Mutating a minibinder against an ArnR1-like winged helix protein

The target is an ArnR1-like winged helix-turn-helix domain-containing protein from a Candidatus Bathyarchaeota archaeon.

Target sequence: MKRRRVDLNFAKIVLAELERYGPLGRTQLEKRALIKDGSRATRARFDGILQFLKEHGYVEKASAERRAPYRITGKGRRFLEAL

Starting minibinder sequence: MAELSPEEEELVREFREAARRGDAESMQEVIAEYAAMGVEDEEVPREFMRRLDEIMEEVSKEGPSPELMRAYEKLKERAERAR

A model of the two together, with the target as the first chain:
């Protein structure tokens, strides 16, 4: 299974943006998260974090449409609160 | 005694490995992942935390680290508030 180290600070930023402003499309979410994380974030780091959040059920598409924005889930809110 | 599920046992194992290497960030991830599960039975979360306390005592005997213990105590406080 996965024991990959996750950038928890960046994950917290992404989840917080969705909690406060979501649902957000992928492009808008990435832009907001990169700005908040400063110069350390990269596109590859965002893709990795988003995949982690999706795999764990912390974020999801807001509807069944392919271009649907992402929203935080109840599971994601609990994860965010424990960070 | 409350029984942990296979998923919860895996989290305990991951926590032990993180604690042994002094990896507070991975310890935080495990605790946050457990909190995200939203286990409502009060006995199971109490048993989970007891197991983590036991691990921290074990690790401290092998190599005391006041910094790691302080980090662990803060993580416990956050997890309790997230309930």
């Amino acid at each position: 299974m996965k024991r990959r180290r996750v950038d928890l600070n960046f994950a917290k930023i992404v989840l917080a943006e969705l909690e406060r402003y979501g649902p957000l499309g992928r492009t808008q979410l990435e832009k907001r998260a990169l700005i908040k994380d400063g110069s350390r974030a990269t596109r590859a780091r965002f893709d990795g974090i988003l995949q982690f959040l999706k795999e764990h059920g912390y974020v999801e598409k807001a509807s069944a449409e392919r271009r649907a924005p992402y929203r935080i889930t109840g599971k994601g809110r609990r994860f965010l609160e424990a960070l | 005694m409350a029984e942990l599920s296979p998923e919860e046992e895996e989290l305990v194992r991951e926590f032990r490995e993180a604690a042994r290497r002094g990896d507070a960030e991975s310890m935080q991830e495990v605790i946050a992942e457990y909190a995200a599960m939203g286990v409502e039975d009060e006995e199971v979360p109490r048993e989970f935390m007891r197991r983590l306390d036991e691990i921290m005592e074990e690790v401290s005997k092998e190599g005391p680290s006041p910094e790691l213990m302080r980090a662990y105590e803060k993580l416990k406080e956050r997890a309790e508030r997230a309930r």

All structures and outcomes here come from computation, so better and worse refer to predictions and never to measured affinities.

The first step, Q28N, is predicted to weaken binding greatly. In the parent, the best design so far, Gln28 on binder helix 2 lies against the target's Leu8 and Leu83 and hydrogen-bonds to the Leu83 backbone. The variant cannot be placed reliably on the target. Asparagine keeps the amide but is one methylene shorter, so it may lack the reach to make that bond while covering the leucines. Gln28 stays.

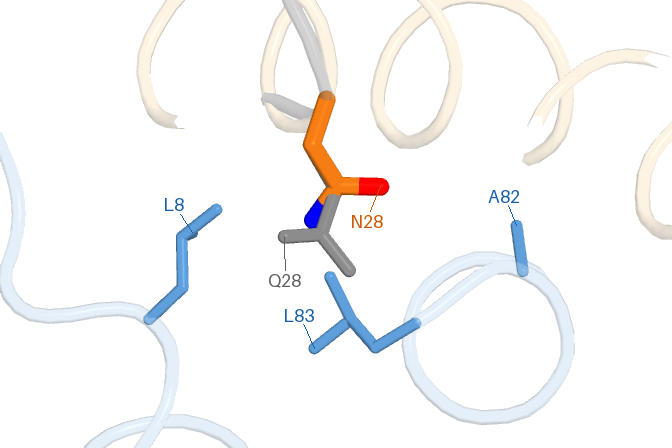
Q28N overlaid on the parent's pose near target Leu8, Ala82 and Leu83, with the old side chain gray, the new one orange and target residues blue. These views use one predicted model apiece and draw its polar contacts as dashes; a bond that most other predictions lack is treated as absent in the text.

With M37L, also on helix 2, predicted affinity is essentially unchanged. Methionine only grazes the target's Arg78, and leucine brushes Lys75 and Arg78 just as lightly. Exchanging hydrophobic side chains at the rim seems to matter little, and the parent is kept.

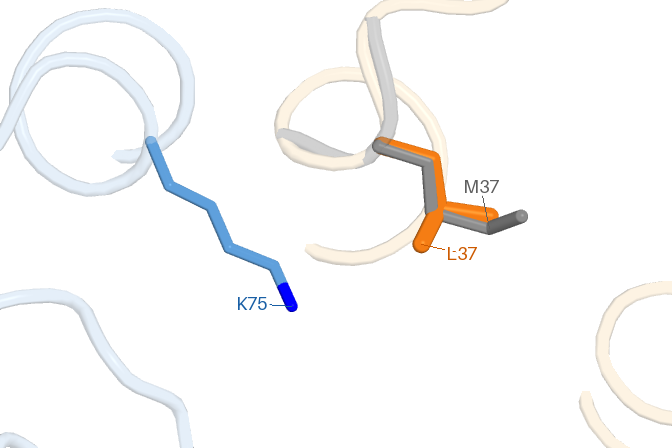
M37L beside target Lys75.

E29P makes the modelled interaction weaker. Glu29, on helix 2, rests against the target's Val6 and Leu8, whereas proline reaches only Leu8. The binder's Glu25 and Gln28 also lose their packing with Leu8. There are compensations: binder Glu33 hydrogen-bonds to target Tyr58, the binder's Ala35 backbone bonds to target Arg78, and Glu25 is no longer near the like-charged target Asp7. These apparently fail to offset the lost nonpolar contact, and proline, lacking a backbone NH, may also strain the helix. The mutation is dropped.

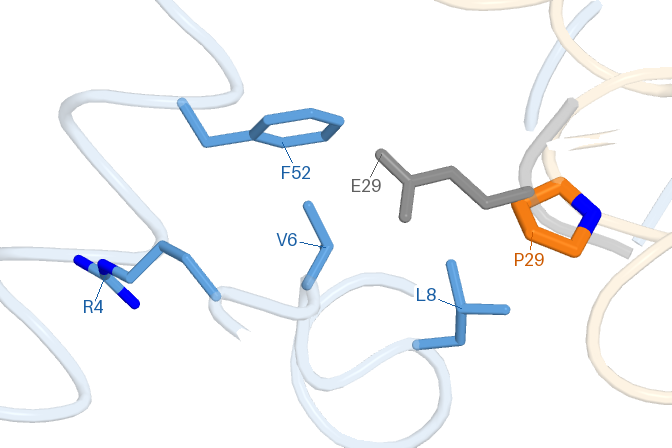
E29P with target Arg4, Val6, Leu8 and Phe52.

A36Y is computed to be strongly unfavorable. Ala36 of helix 2 nestles against the target's Tyr58 and Phe79, while its backbone hydrogen-bonds to target Arg78. With tyrosine, no dependable binding arrangement emerges. A methyl group lets the helix approach closely, and a large ring probably has no room here, so alanine remains.

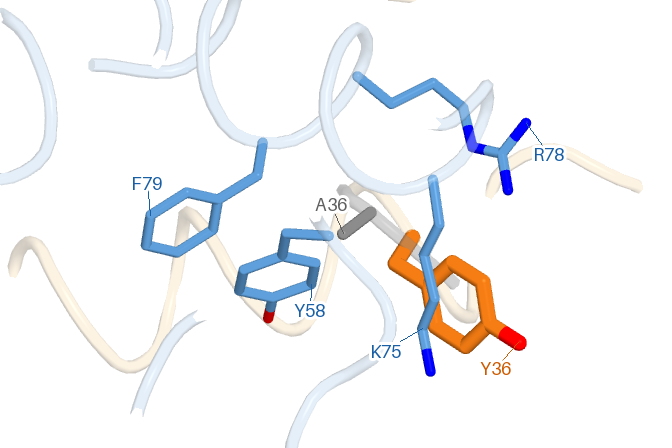
A36Y overlaid on the parent's pose, with target Tyr58, Lys75, Arg78 and Phe79.

The E29N variant is expected to be a weaker binder and is set aside. Like proline, asparagine keeps the contact with target Leu8 but gives up Val6. Binder Gln28 stops packing against target Leu83, and the binder's Ala82 leaves the target's Glu81 and Ala82, although binder Lys74 gains a hydrogen bond to the target's Glu81 backbone. A short polar side chain seems a poor cover for this nonpolar patch.

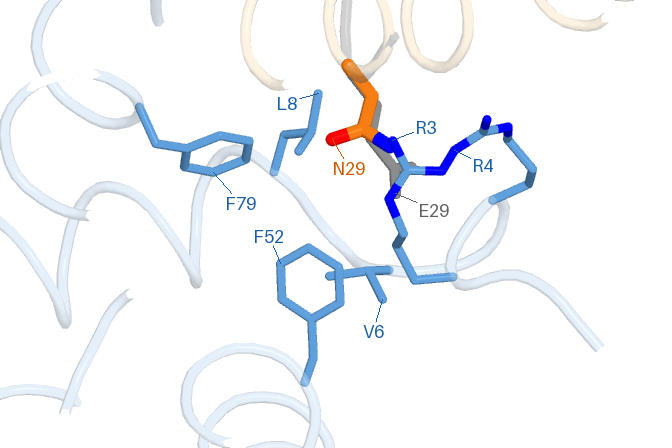
E29N among target Arg3, Arg4, Val6, Leu8, Phe52 and Phe79.

For E25Q, predicted affinity is lower. Glu25, on helix 2, sits near the target's negatively charged Asp7, but it also leans on Leu8 and hydrogen-bonds to its backbone. Glutamine removes the charge conflict yet only skims Val6 and Leu8. Elsewhere the changes match those of E29N, with binder Gln28 and Ala82 losing packing and Lys74 gaining a bond. Relieving the repulsion appears not to repay the lost contacts, and Glu25 is retained.

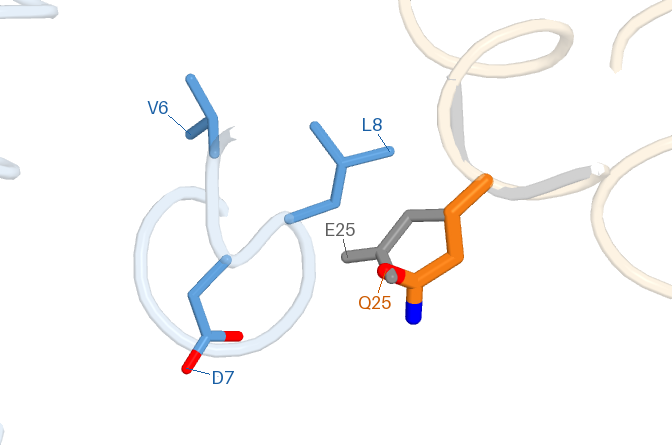
E25Q near target Val6, Asp7 and Leu8.

A32S is predicted to weaken binding sharply. Ala32 of helix 2 presses against the target's Phe79 and Leu83, and with serine the model finds no convincing placement for the binder. The added hydroxyl is small, but it may be costly to bury against nonpolar residues, and serine also favors helices less than alanine does. The parent stands.

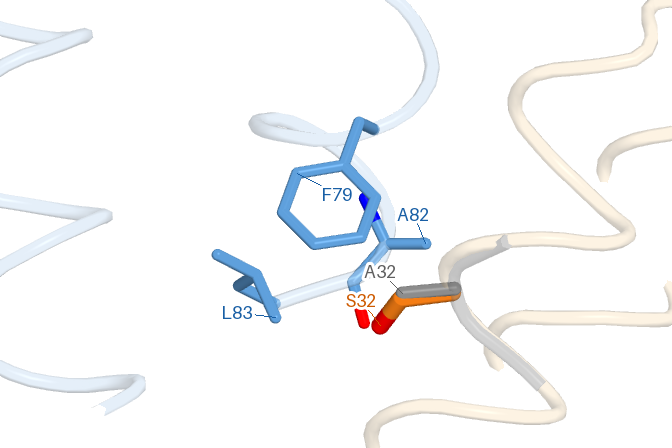
A32S overlaid on the parent's pose, facing target Phe79, Ala82 and Leu83.

The modelled interaction gets weaker with E25P. Proline makes only glancing contact with target Leu8, without glutamate's hydrogen bond, and the binder's Ala82 again parts from the target's Glu81 and Ala82. As with glutamine, removing the charge seems insufficient when the contact with Leu8 loosens. This mutation is not kept.

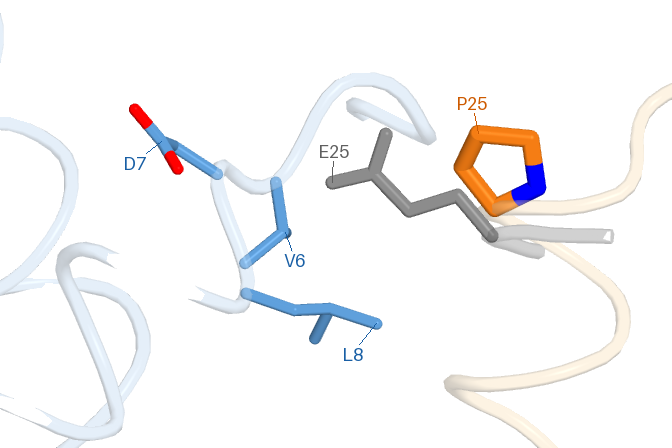
E25P near target Val6, Asp7 and Leu8.

P45W is predicted to strengthen binding. Position 45 lies on binder helix 3, and neither proline nor tryptophan makes a lasting contact with the target, so the contacts do not explain the gain. An indirect effect on the binder's own fold is possible but unproven. The Trp45 design becomes the parent.

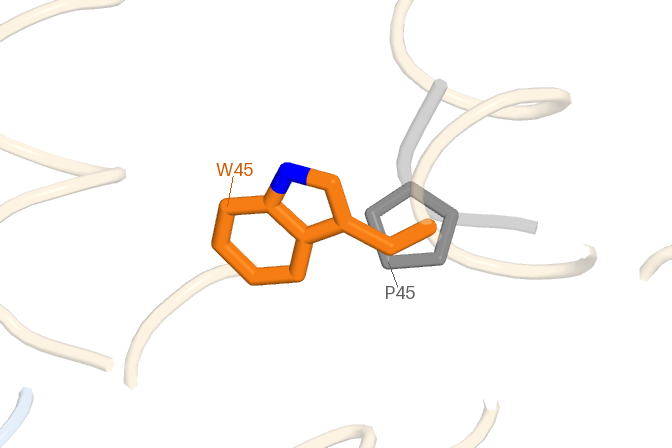
P45W, with no target residue close enough to be drawn.

On this parent, A32I gives a much lower predicted affinity. Ala32 now touches the target's Phe79, Ala82 and Leu83, while the isoleucine variant has no trustworthy docked position. Isoleucine is nonpolar like these neighbors, which suggests that its branched bulk is the problem. Ala32 is kept.

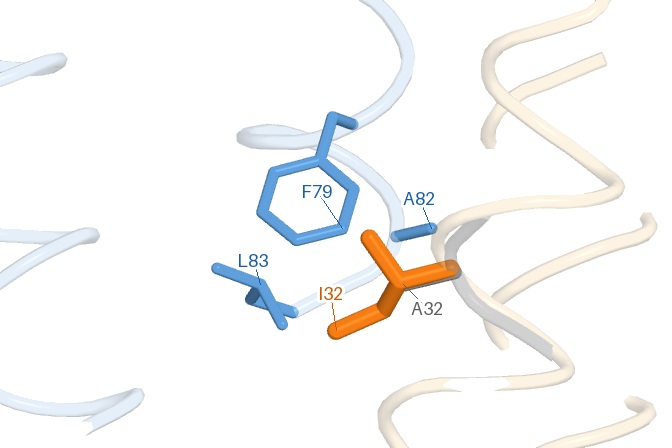
A32I overlaid on the parent's pose, facing target Phe79, Ala82 and Leu83.

E29L is computed to be favorable. In the current parent, Glu29 forms a salt bridge with the target's Arg3 and lies against Val6 and Leu8. Leucine surrenders the salt bridge, keeps Val6 and Leu8, and extends to Phe52 and Phe79. Binder Glu33 also gains a hydrogen bond to target His56. Filling this hydrophobic patch, which proline and asparagine did not do, is plausibly worth more than the charge pair. Leu29 joins Trp45 in the new parent.

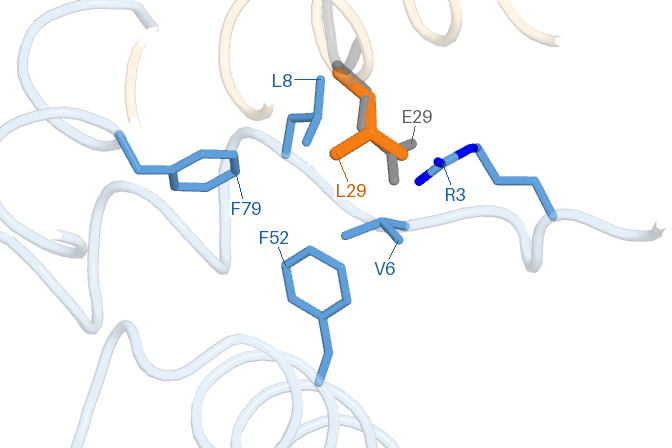
E29L among target Arg3, Val6, Leu8, Phe52 and Phe79.

E25N leaves the modelled interaction about where it was. In this parent Glu25 makes only faint contact with target Leu8, and asparagine settles against it more fully, with no clear benefit. The earlier mutations here were made when Glu25 had more contacts to lose, which may explain the difference. The parent does not change.

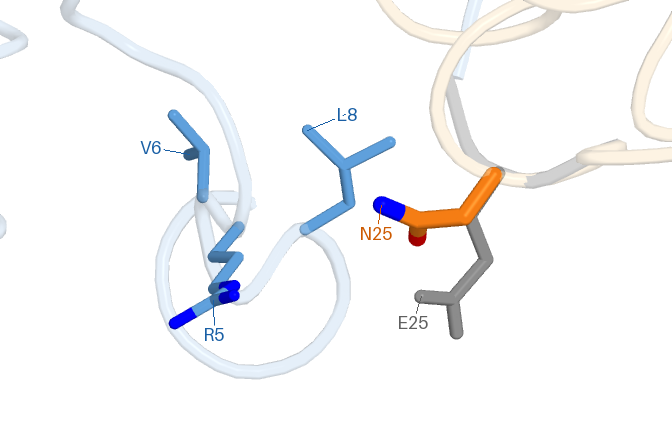
E25N near target Arg5, Val6 and Leu8.

A32Y is expected to be a far weaker binder. Where alanine fits against the target's Phe79, Ala82 and Leu83, tyrosine leaves the complex without a well-defined arrangement. Pairing its ring with Phe79 would need space that this site apparently lacks, and the mutation is discarded.

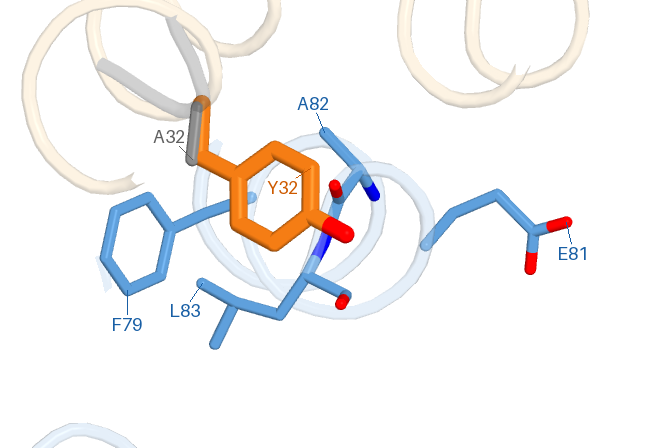
A32Y overlaid on the parent's pose, with target Phe79, Glu81, Ala82 and Leu83.

With L29I, predicted affinity falls steeply. Isoleucine still meets the target's Val6 and Leu8 but loses Phe52 and Phe79. The two side chains are isomers, so shape is the likely cause: isoleucine branches next to the backbone, while leucine branches farther out, where it can reach the aromatic rings. Leu29 stays.

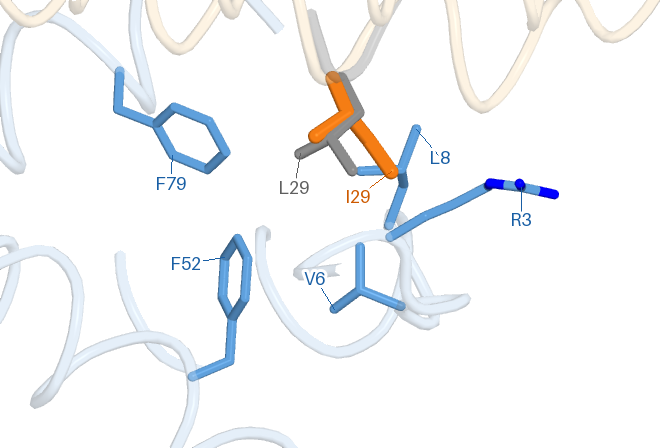
L29I among target Arg3, Val6, Leu8, Phe52 and Phe79.

A32N makes the modelled interaction much weaker. Asparagine keeps alanine's contacts with target Phe79 and Ala82 but loses Leu83. The damage spreads, as binder Gln28 loses both its packing and its hydrogen bond with Leu83, and binder Leu29 comes away from target Leu8. A larger, polar side chain seems to pry helix 2 out of position, so alanine is retained.

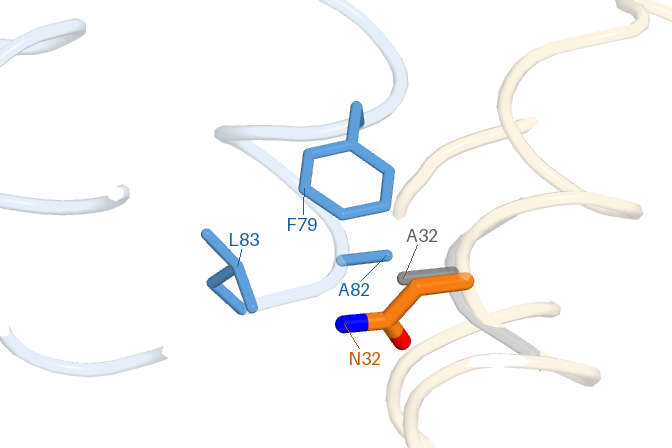
A32N facing target Phe79, Ala82 and Leu83.

G38Y is computed to be unfavorable. Gly38, in the loop after helix 2, hardly reaches the target's Arg78, while tyrosine lies against it. However, binder Glu25 ends up near target Asp7 again. That repulsion, or the loss of glycine's backbone freedom in a loop, could outweigh the added contact. The parent keeps Gly38.

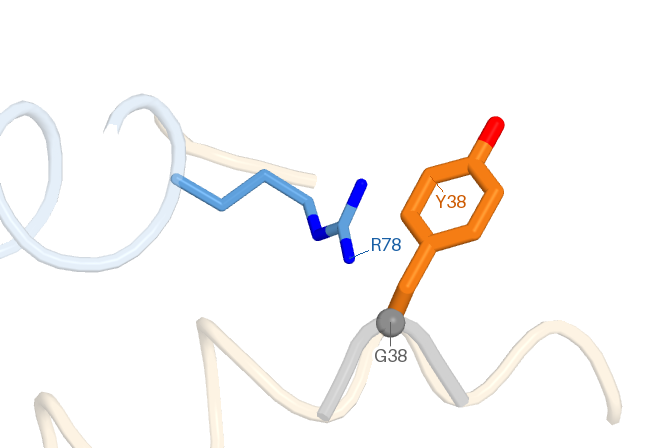
G38Y beside target Arg78.

R21E has no appreciable effect on predicted affinity. In the starting design, Arg21 on helix 1 lay near the target's like-charged Arg5, but in this parent it has no persistent target contact, and neither does glutamate. There is apparently no repulsion left to relieve, and the mutation is not adopted.

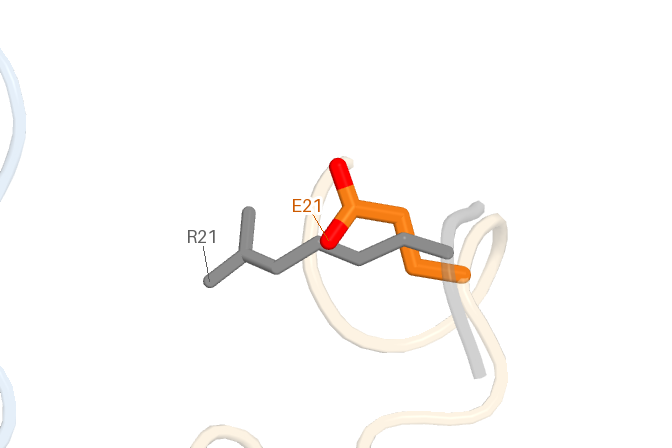
R21E, with no target residue near enough to be drawn.

The best design overall carries P45W and E29L. It is predicted to bind more strongly than the starting design, and its interface is modelled with confidence.

Final sequence: MAELSPEEEELVREFREAARRGDAESMQLVIAEYAAMGVEDEEVWREFMRRLDEIMEEVSKEGPSPELMRAYEKLKERAERAR

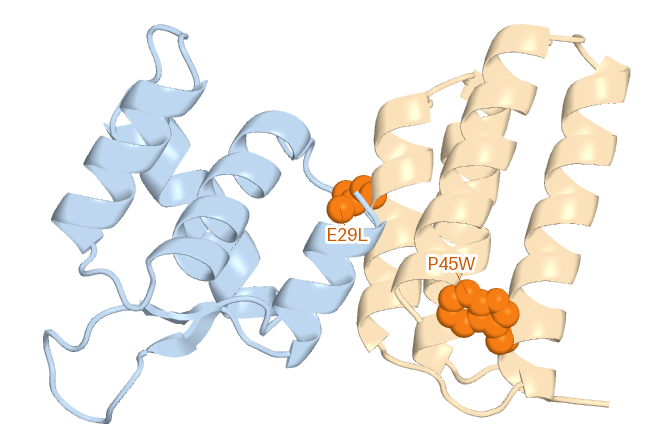
The final complex, with the target pale blue, the binder pale orange and the side chains that differ from the start as orange spheres.

For this target, the predictions favor a helix fitted closely to the nonpolar surface formed by its Val6, Leu8, Phe52, Tyr58, Phe79, Ala82 and Leu83. Binder positions 28, 29, 32 and 36 carry that fit. Position 28 favors glutamine, long enough to cover the leucines and bond to the target's Leu83 backbone. Position 29 favors leucine, which reaches both phenylalanines. Positions 32 and 36 favor alanine, with the backbone at 36 bonding to target Arg78.

Around this core, binder Asp23 pairs with target Arg5 and binder Glu33 bonds to target His56. On helix 4, the binder's Arg78 meets the target's Ala82 and Leu83 backbone, and the binder's Ala82 meets the target's Glu81 and Ala82. These supporting positions were not mutated, so their importance is untested. Trp45 is favored for reasons the interface does not reveal.

The predictions argue against shortening Gln28, putting isoleucine, asparagine or proline at 29, adding bulk or polarity at 32, and placing a large ring at 36 or 38. They also show no gain from removing the charge at 25 or reversing it at 21. Close shape matching along helix 2 appears to matter more than adjusting the charges around it.